# Side-chain replacements in a nanobody against SdhE

The target is the FAD assembly factor SdhE from Pseudomonadota.

Target sequence: MTEIQFKRARWRSRRGMRELDVLLNRFIDTHYKDLSAVTRNAFDALLKESDIDLYAWLTGRTAPSNAEFRLLVALIRGCSN

Starting nanobody, numbered sequentially along the chain: QVKLQESGGGLVQPGESLTLSCAVSVRVSYIETLGWYRQAPGKQREMVASIGLLGNIKYLDSVKGRFTVSRDNTKNTVKLQMNSLKPEDTAIYYCNARNRFFKNGGNYWGQGTQVTVSS

Computed backbone of the complex, before any changes:
């Protein structure tokens, strides 16, 4: 079922914004299958947030108020180089 | 596999300073918590300082105001500045990395570096 989760996350990560898509797809292709279950669930929840919020968070313009999302955004940004 | 290598230990007089450095084999941006522990002969290993991914810092009460932990994401190092050293600071100091983001995450330890404060 991890493979189904991976394919679903990959599909949901295509947001139609080039910079956002690059960040999310790179993280998913590189790390999603190696995440702990808790971190995978947090990532799946993050993908339910708006494109505007995700863009602002992942480019560093703002930070999420949710503490779990703040850690996850820091991880994604750190992996993207 | 995270490899950690400490340096900067040595013998000093009371009141002097040392800077410990820890080289980390992976990007420190992947590490949830980096820190320093110490173990004196006959005592349990104790946390001295920690620094989290979001910049949150904790210190052992007995070293607050004397020790400063810092992280350099560019050089992939963690440093411990130790000022006003006391004989009770004598111990082997270990660099530590903890990670909960990934499967099989755990604690990784360096080999340690000896700090001796003479009387």
């Amino acid at each position: 079922m991890t493979e189904i989760q991976f394919k679903r996350a990959r599909w949901r990560s295509r947001r139609g914004m080039r910079e956002l898509d690059v960040l999310l797809n790179r993280f998913i292709d590189t790390h999603y299958k190696d995440l702990s279950a808790v971190t995978r669930n947090a990532f799946d929840a993050l993908l339910k947030e708006s494109d505007i919020d995700l863009y602002a968070w992942l480019t560093g313009r703002t930070a999420p108020s949710n503490a779990e999302f703040r850690l996850l955004v820091a991880l994604i940004r750190g992996c993207s180089n | 596999q995270v490899k950690l290598q400490e340096s900067g230990g040595g013998l000093v007089q009371p009141g002097e300073s040392l800077t410990l450095s820890c080289a980390v084999s992976v990007r420190v941006s992947y590490i949830e918590t980096l820190g320093w522990y110490r173990q004196a002969p006959g005592k349990q290993r104790e946390m001295v300082a920690s620094i989290g991914l979001l910049g949150n810092i904790k210190y052992l009460d007995s070293v607050k105001g004397r020790f400063t932990v810092s992280r350099d994401n560019t050089k992939n190092t963690v440093k411990l500045q130790m000022n006003s050293l006391k004989p009770e600071d004598t111990a082997i100091y270990y660099c530590n990395a903890r990670n909960r983001f990934f499967k099989n995450g755990g604690n990784y330890w360096g080999q340690g570096t000896q700090v001796t404060v003479s009387s």

All structures and binding changes described here are computed predictions, not experimental observations.

## Step 1: R100L

Binder Arg100, in CDR3, hydrogen-bonds through its backbone to target Ser36. It seems that R100L, placed in the starting design, is favorable to predicted binding. Leu100 keeps the same bond, so the contacts do not explain the gain; shedding a long, charged side chain with no steady partner may help. This variant becomes the reference, the best design so far.

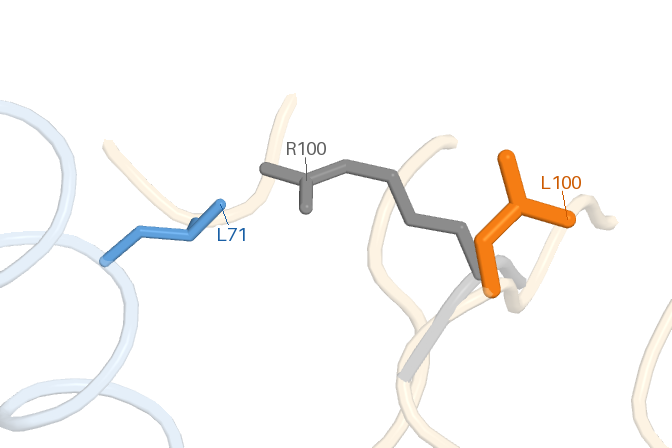
R100L near target Leu71, with the old side chain gray, the new one orange and target residues blue. Each close-up shows one of several predicted models, with close polar atoms joined by dashes; the text goes by what most predictions agree on, which may be fewer bonds.

## Step 2: L54P

Binder Leu54, in CDR2, rests against Arg70 and Leu71 on a target helix. As far as predicted binding goes, L54P is strongly detrimental. The variant cannot be placed reliably on the target. Proline probably lacks leucine's nonpolar reach and may also distort the loop. Leu54 stays.

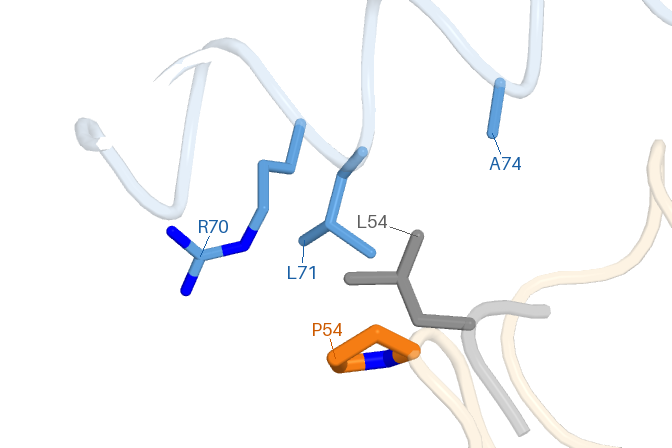
L54P with target Arg70, Leu71 and Ala74.

## Step 3: F101M and K103E

In CDR3, binder Phe101 lies against target Leu71 and Leu75, while its backbone bonds to Ser36 and Thr39. Binder Lys103 hydrogen-bonds to the backbones of target Lys33 and Asp34 and leans on Asp34. Carrying F101M and K103E, the binder is predicted to bind worse than the reference. Its position on the target becomes uncertain. Losing the ring or putting a negative charge beside Asp34 could each be responsible. Neither replacement is kept.

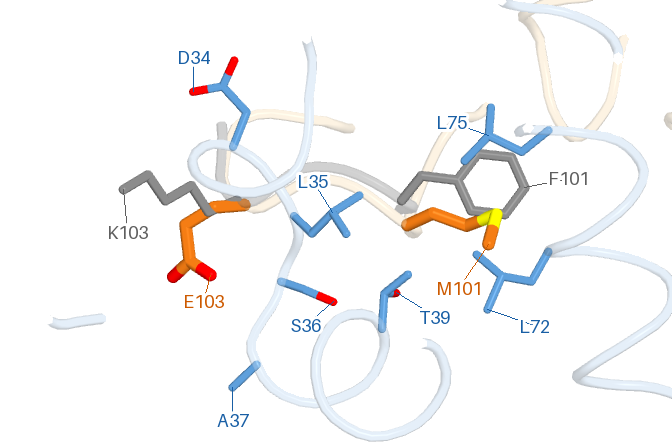
F101M and K103E with target Asp34, Ser36, Thr39 and Leu75 among the residues shown.

## Step 4: L100A and F102Y

Binder Leu100 makes its backbone bond to target Ser36, and binder Phe102 sits against target His31, Asp34 and Leu35. Together, L100A and F102Y make the binder bind about the same in the prediction. Ala100 retains the bond, Tyr102 keeps the ring contacts and adds a hydrogen bond to His31, and binder Leu53 now reaches target Leu75. Both replacements may be tolerated, or their effects may cancel. The reference is unchanged.

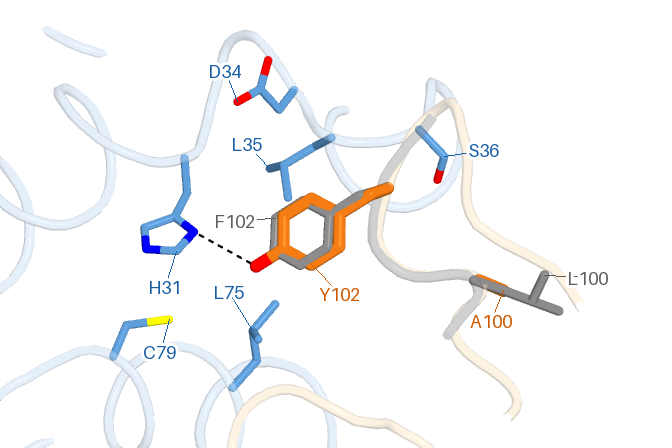
L100A and F102Y with target His31, Asp34, Leu35 and Ser36.

## Step 5: Y30L and L53I

Binder Tyr30, in CDR1, touches target Gly78 and Cys79, and binder Leu53, in CDR2, touches target Leu71 and Ala74. It seems that Y30L and L53I together are favorable to computed binding. Leu30 adds target Leu75 to its contacts, and Ile53 trades Leu71 for Leu75. Binder Arg27 also gains a hydrogen bond to the Cys79 backbone, and binder Ser29 settles against Gly78. Compact aliphatic side chains plausibly fit this nonpolar helix face better, though neither replacement can be credited alone. Both enter the reference.

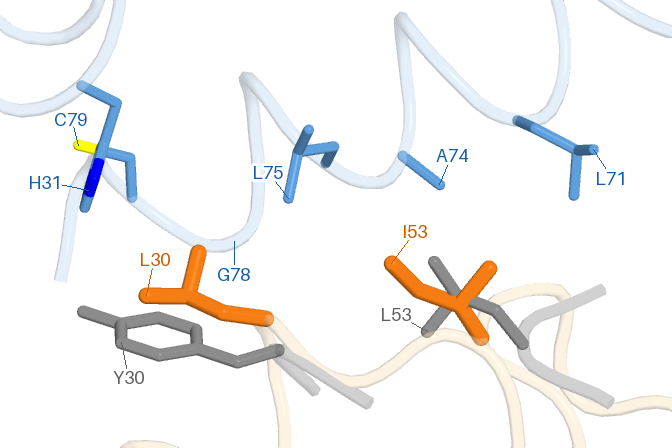
Y30L and L53I with target Leu71, Ala74, Leu75, Gly78 and Cys79.

## Step 6: F102L

The ring of binder Phe102 meets target His31, Asp34 and Leu35. As far as binding the target goes, F102L is predicted to be highly detrimental. No dependable arrangement of the complex emerges. Leucine is also hydrophobic, so the site probably needs the flat shape and size of the ring. Phe102 is retained.

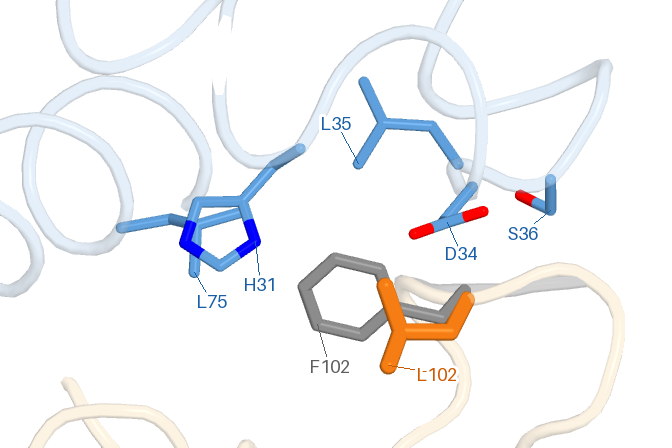
F102L with target His31, Asp34, Leu35, Ser36 and Leu75.

## Step 7: R27H and F102W

Binder Arg27, in CDR1, bonds to the backbone of target Cys79 and lies against Asn81; binder Phe102 contacts target His31, Asp34 and Leu35. Carrying R27H and F102W, the binder is expected to bind worse than the reference. His27 has no lasting contact, while Trp102 keeps the old partners and reaches target Leu75. Binder Leu30 loses target Gly78, and binder Lys103 loses its bond to target Lys33. Histidine may be too short, or tryptophan may displace its neighbors. Both are dropped.

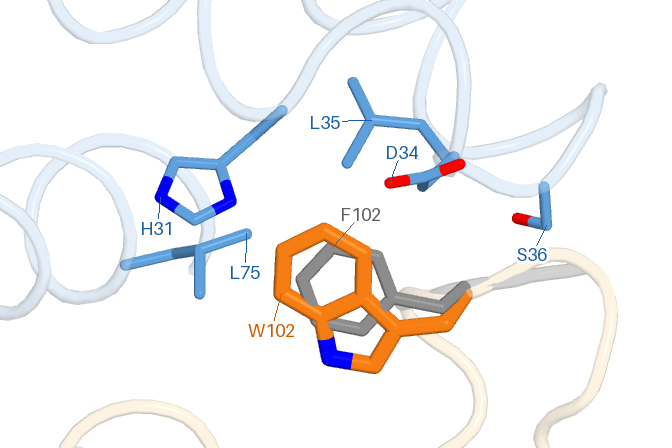
F102W with target His31, Asp34, Leu35, Ser36 and Leu75.

## Step 8: K103P

Binder Lys103 bonds to the backbone of target Lys33, rests on Asp34 and shares a backbone-to-backbone hydrogen bond with it. K103P makes the binder bind the target much worse in the prediction. The binding geometry is left unresolved. Proline has neither a backbone NH nor a charged tip, so it likely cannot sustain these bonds. Lys103 stays.

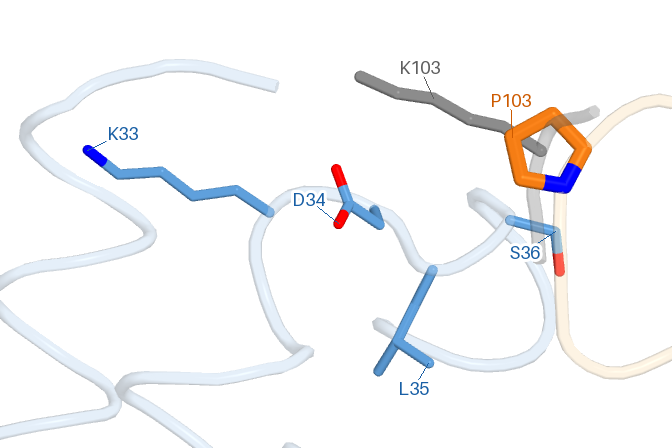
K103P with target Lys33, Asp34, Leu35 and Ser36.

## Step 9: R27K and N56D

Binder Arg27 contacts target Asn81 and the Cys79 backbone, while binder Asn56, in CDR2, has no consistent target partner. It seems that R27K and N56D, placed in the reference, favor predicted binding. Lys27 hydrogen-bonds to the backbones of both Cys79 and Asn81, despite lying near the like charge of target Arg26. Asp56 remains out of contact, and binder Phe102 gains target Leu75. Lysine's flexible amine may suit the end of the target chain, but an indirect contribution from Asp56 cannot be excluded. Both are carried forward.

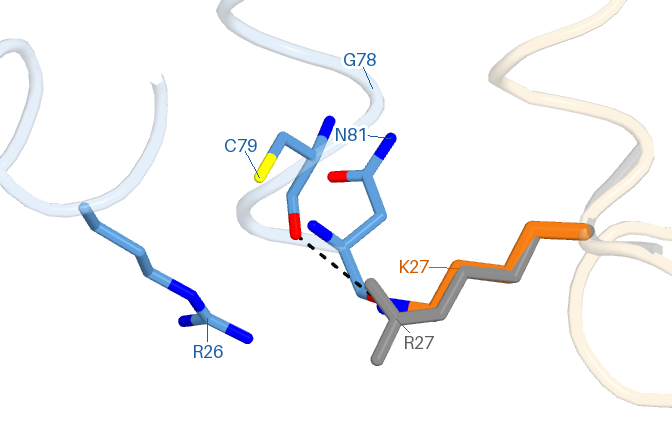
R27K with target Arg26, Gly78, Cys79 and Asn81.

## Step 10: L54T and F102W

Binder Leu54 covers target Arg70 and Leu71, and binder Phe102 now touches target His31, Asp34, Leu35 and Leu75. As far as modelled binding goes, L54T with F102W is very detrimental. The variant finds no well-defined position. Threonine offers less nonpolar surface and tryptophan demands more room, but their effects are not separated here. The reference stands.

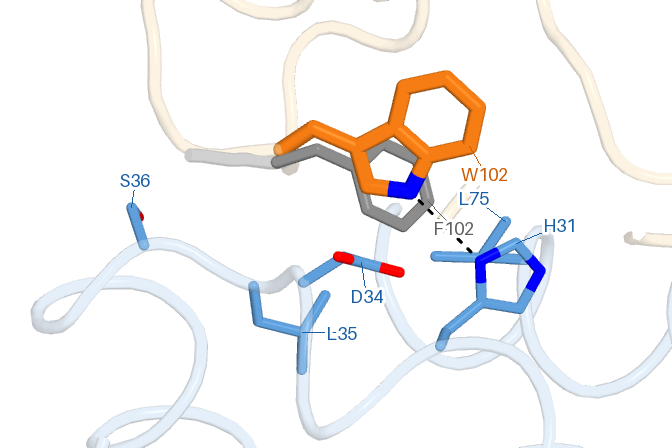
F102W beside target His31, Asp34, Leu35, Ser36 and Leu75.

## Step 11: N99D and F102W

Binder Asn99, in CDR3, makes no regular target contact, and binder Phe102 lies among target His31, Asp34, Leu35 and Leu75. Carrying N99D and F102W, the binder is predicted to bind far worse than the reference. Asp99 also lacks a partner, Trp102 keeps the same neighbors, and binder Lys103 gains a salt bridge with Asp34. In CDR1, however, Lys27 moves away from target Arg26 and loses its bond to Cys79, and Ser29 loses its packing against target Gly78. The CDR3 changes may shift the binder enough to loosen CDR1. Neither is kept.

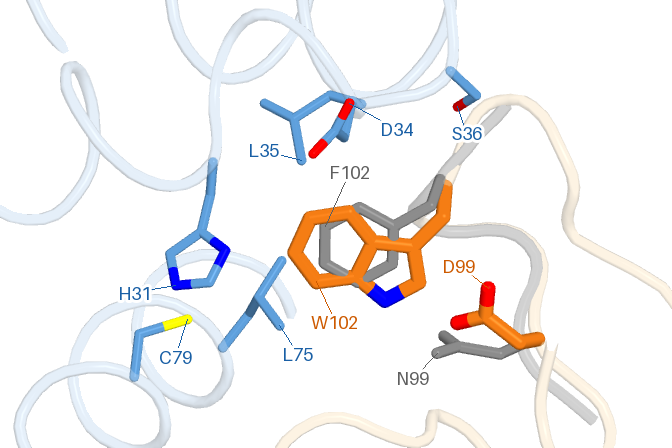
N99D and F102W with target His31, Asp34, Leu35, Leu75 and Cys79.

## Step 12: F102W

Binder Phe102, against target His31, Asp34, Leu35 and Leu75, is now replaced alone. F102W makes predicted binding much worse. The complex has no trustworthy geometry, perhaps because the larger ring fits poorly. Tryptophan alone could thus account for the losses in steps 10 and 11, leaving L54T and N99D unjudged. Phe102 stays.

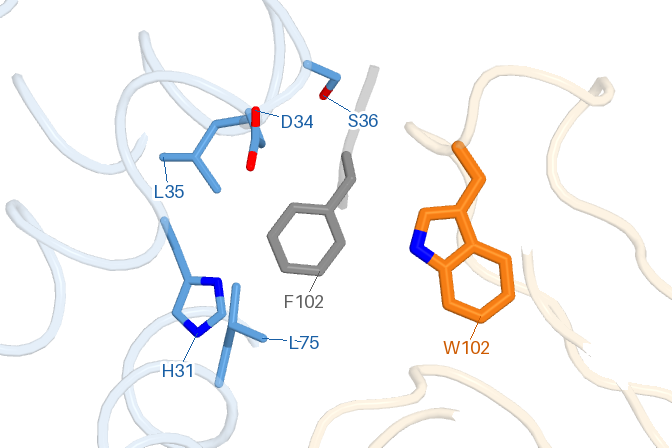
F102W laid onto the reference's pose, with target His31, Asp34, Leu35 and Leu75.

## Step 13: N104D

Binder Asn104, in CDR3, has no persistent contact with the target. It seems that N104D is essentially inconsequential for predicted binding. Asp104 makes no steady contact either, which probably explains why the added charge is tolerated. Binder Lys27 is no longer close to target Arg26, with no evident benefit. The reference keeps Asn104.

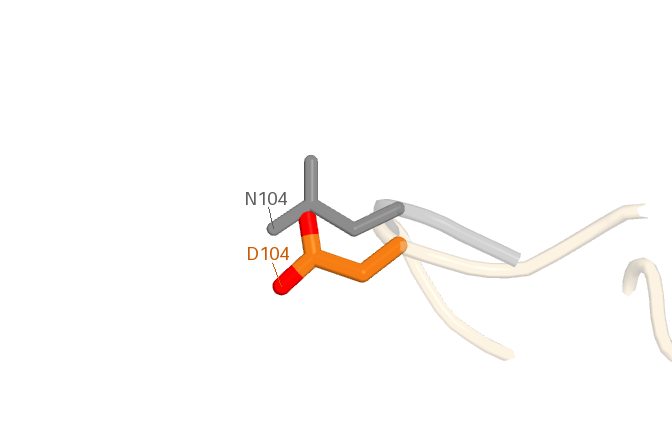
N104D, with no target residue near enough to be drawn.

## Step 14: F101L

Binder Phe101 lies against target Thr39, Leu71 and Leu75, and its backbone bonds to Ser36 and Thr39. As far as computed binding goes, F101L is detrimental. Leu101 keeps backbone bonds to Ser36 and Thr39, but its side chain meets only Leu75. The aromatic ring apparently spans a surface that leucine cannot, which would also fit the methionine variant of step 3. Phe101 is retained.

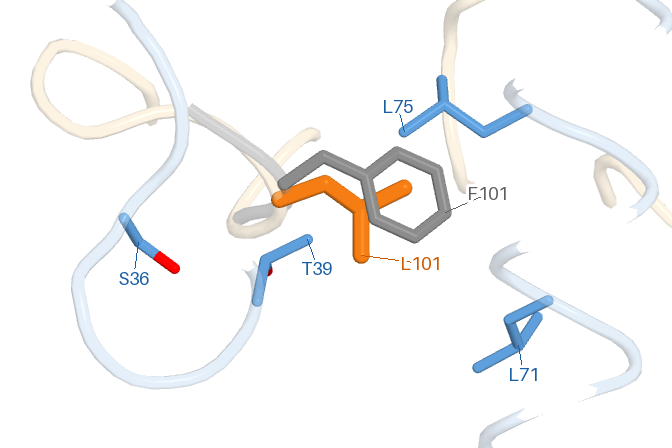
F101L with target Ser36, Thr39, Leu71 and Leu75.

## Step 15: I53Q

Binder Ile53 sits against target Ala74 and Leu75. Carrying I53Q, the binder is expected to bind much worse than the reference. Its placement becomes unreliable. A polar amide is probably costly to bury on a patch that accepts both leucine and isoleucine. Ile53 stays.

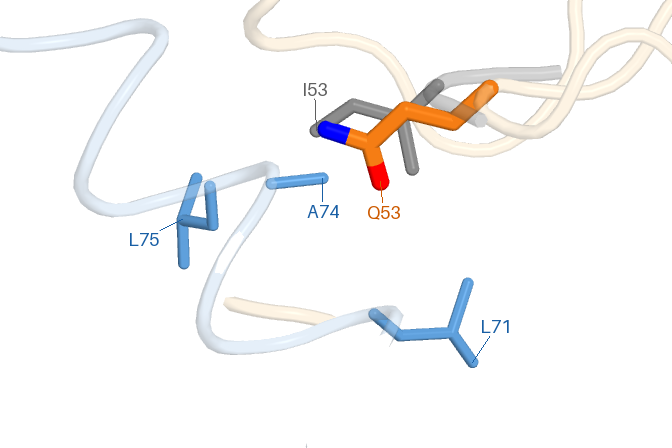
I53Q with target Leu71, Ala74 and Leu75.

## Step 16: K27R and F102W

Binder Lys27 bonds to the backbones of target Cys79 and Asn81, near Arg26, and binder Phe102 touches target His31, Asp34, Leu35 and Leu75. K27R with F102W makes the binder bind far worse in the prediction. No clear binding arrangement results. Since F102W alone causes a large loss, this says little about arginine beyond its failure to rescue tryptophan. Both are discarded.

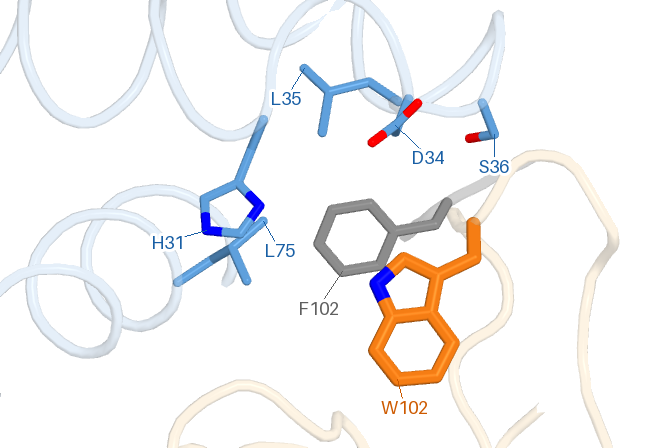
F102W superposed on the reference's pose, with target His31, Asp34, Leu35 and Leu75.

## The best design and what the target wants

The best design is the reference from step 9, carrying R27K, Y30L, L53I, N56D and R100L. It is predicted to bind far better than the starting nanobody, with moderate confidence in the modelled interface.

Final sequence: QVKLQESGGGLVQPGESLTLSCAVSVKVSLIETLGWYRQAPGKQREMVASIGILGDIKYLDSVKGRFTVSRDNTKNTVKLQMNSLKPEDTAIYYCNARNLFFKNGGNYWGQGTQVTVSS

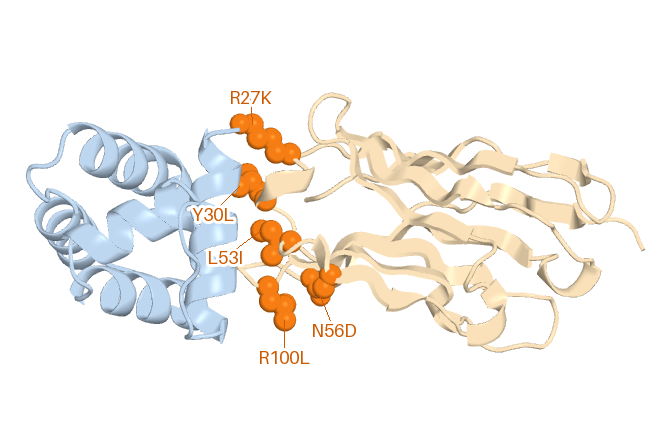
The final complex, with the target pale blue, the binder pale orange and the side chains that differ from the start as orange spheres.

The predictions favor nonpolar cover for the target helix face from Arg70 to Cys79, centered on Leu75. Binder Leu30, Ile53 and Leu54 supply aliphatic side chains, and Phe101 and Phe102 supply rings. Position 101 does better with phenylalanine than with leucine. Position 102 appears to need a single six-membered ring: phenylalanine, or possibly tyrosine, which was tried only alongside L100A.

Around this core, the predictions favor hydrogen bonds to the target's backbone. Binder Lys27 and Ser29 hold Gly78, Cys79 and Asn81, while Lys103 holds Lys33 and Asp34, so a long, positive side chain seems suitable at 27 and 103. The binder's backbone at 100 and 101 engages target Ser36, and position 100 does better with leucine than with arginine. Aspartate is accommodated at 56 and 104, away from direct contact.

The predictions argue against proline at binder positions 54 and 103, glutamine at 53, and leucine or tryptophan at 102. His27, Thr54, Asp99, Met101 and Glu103 appear only in losing pairs, so their individual effects remain uncertain.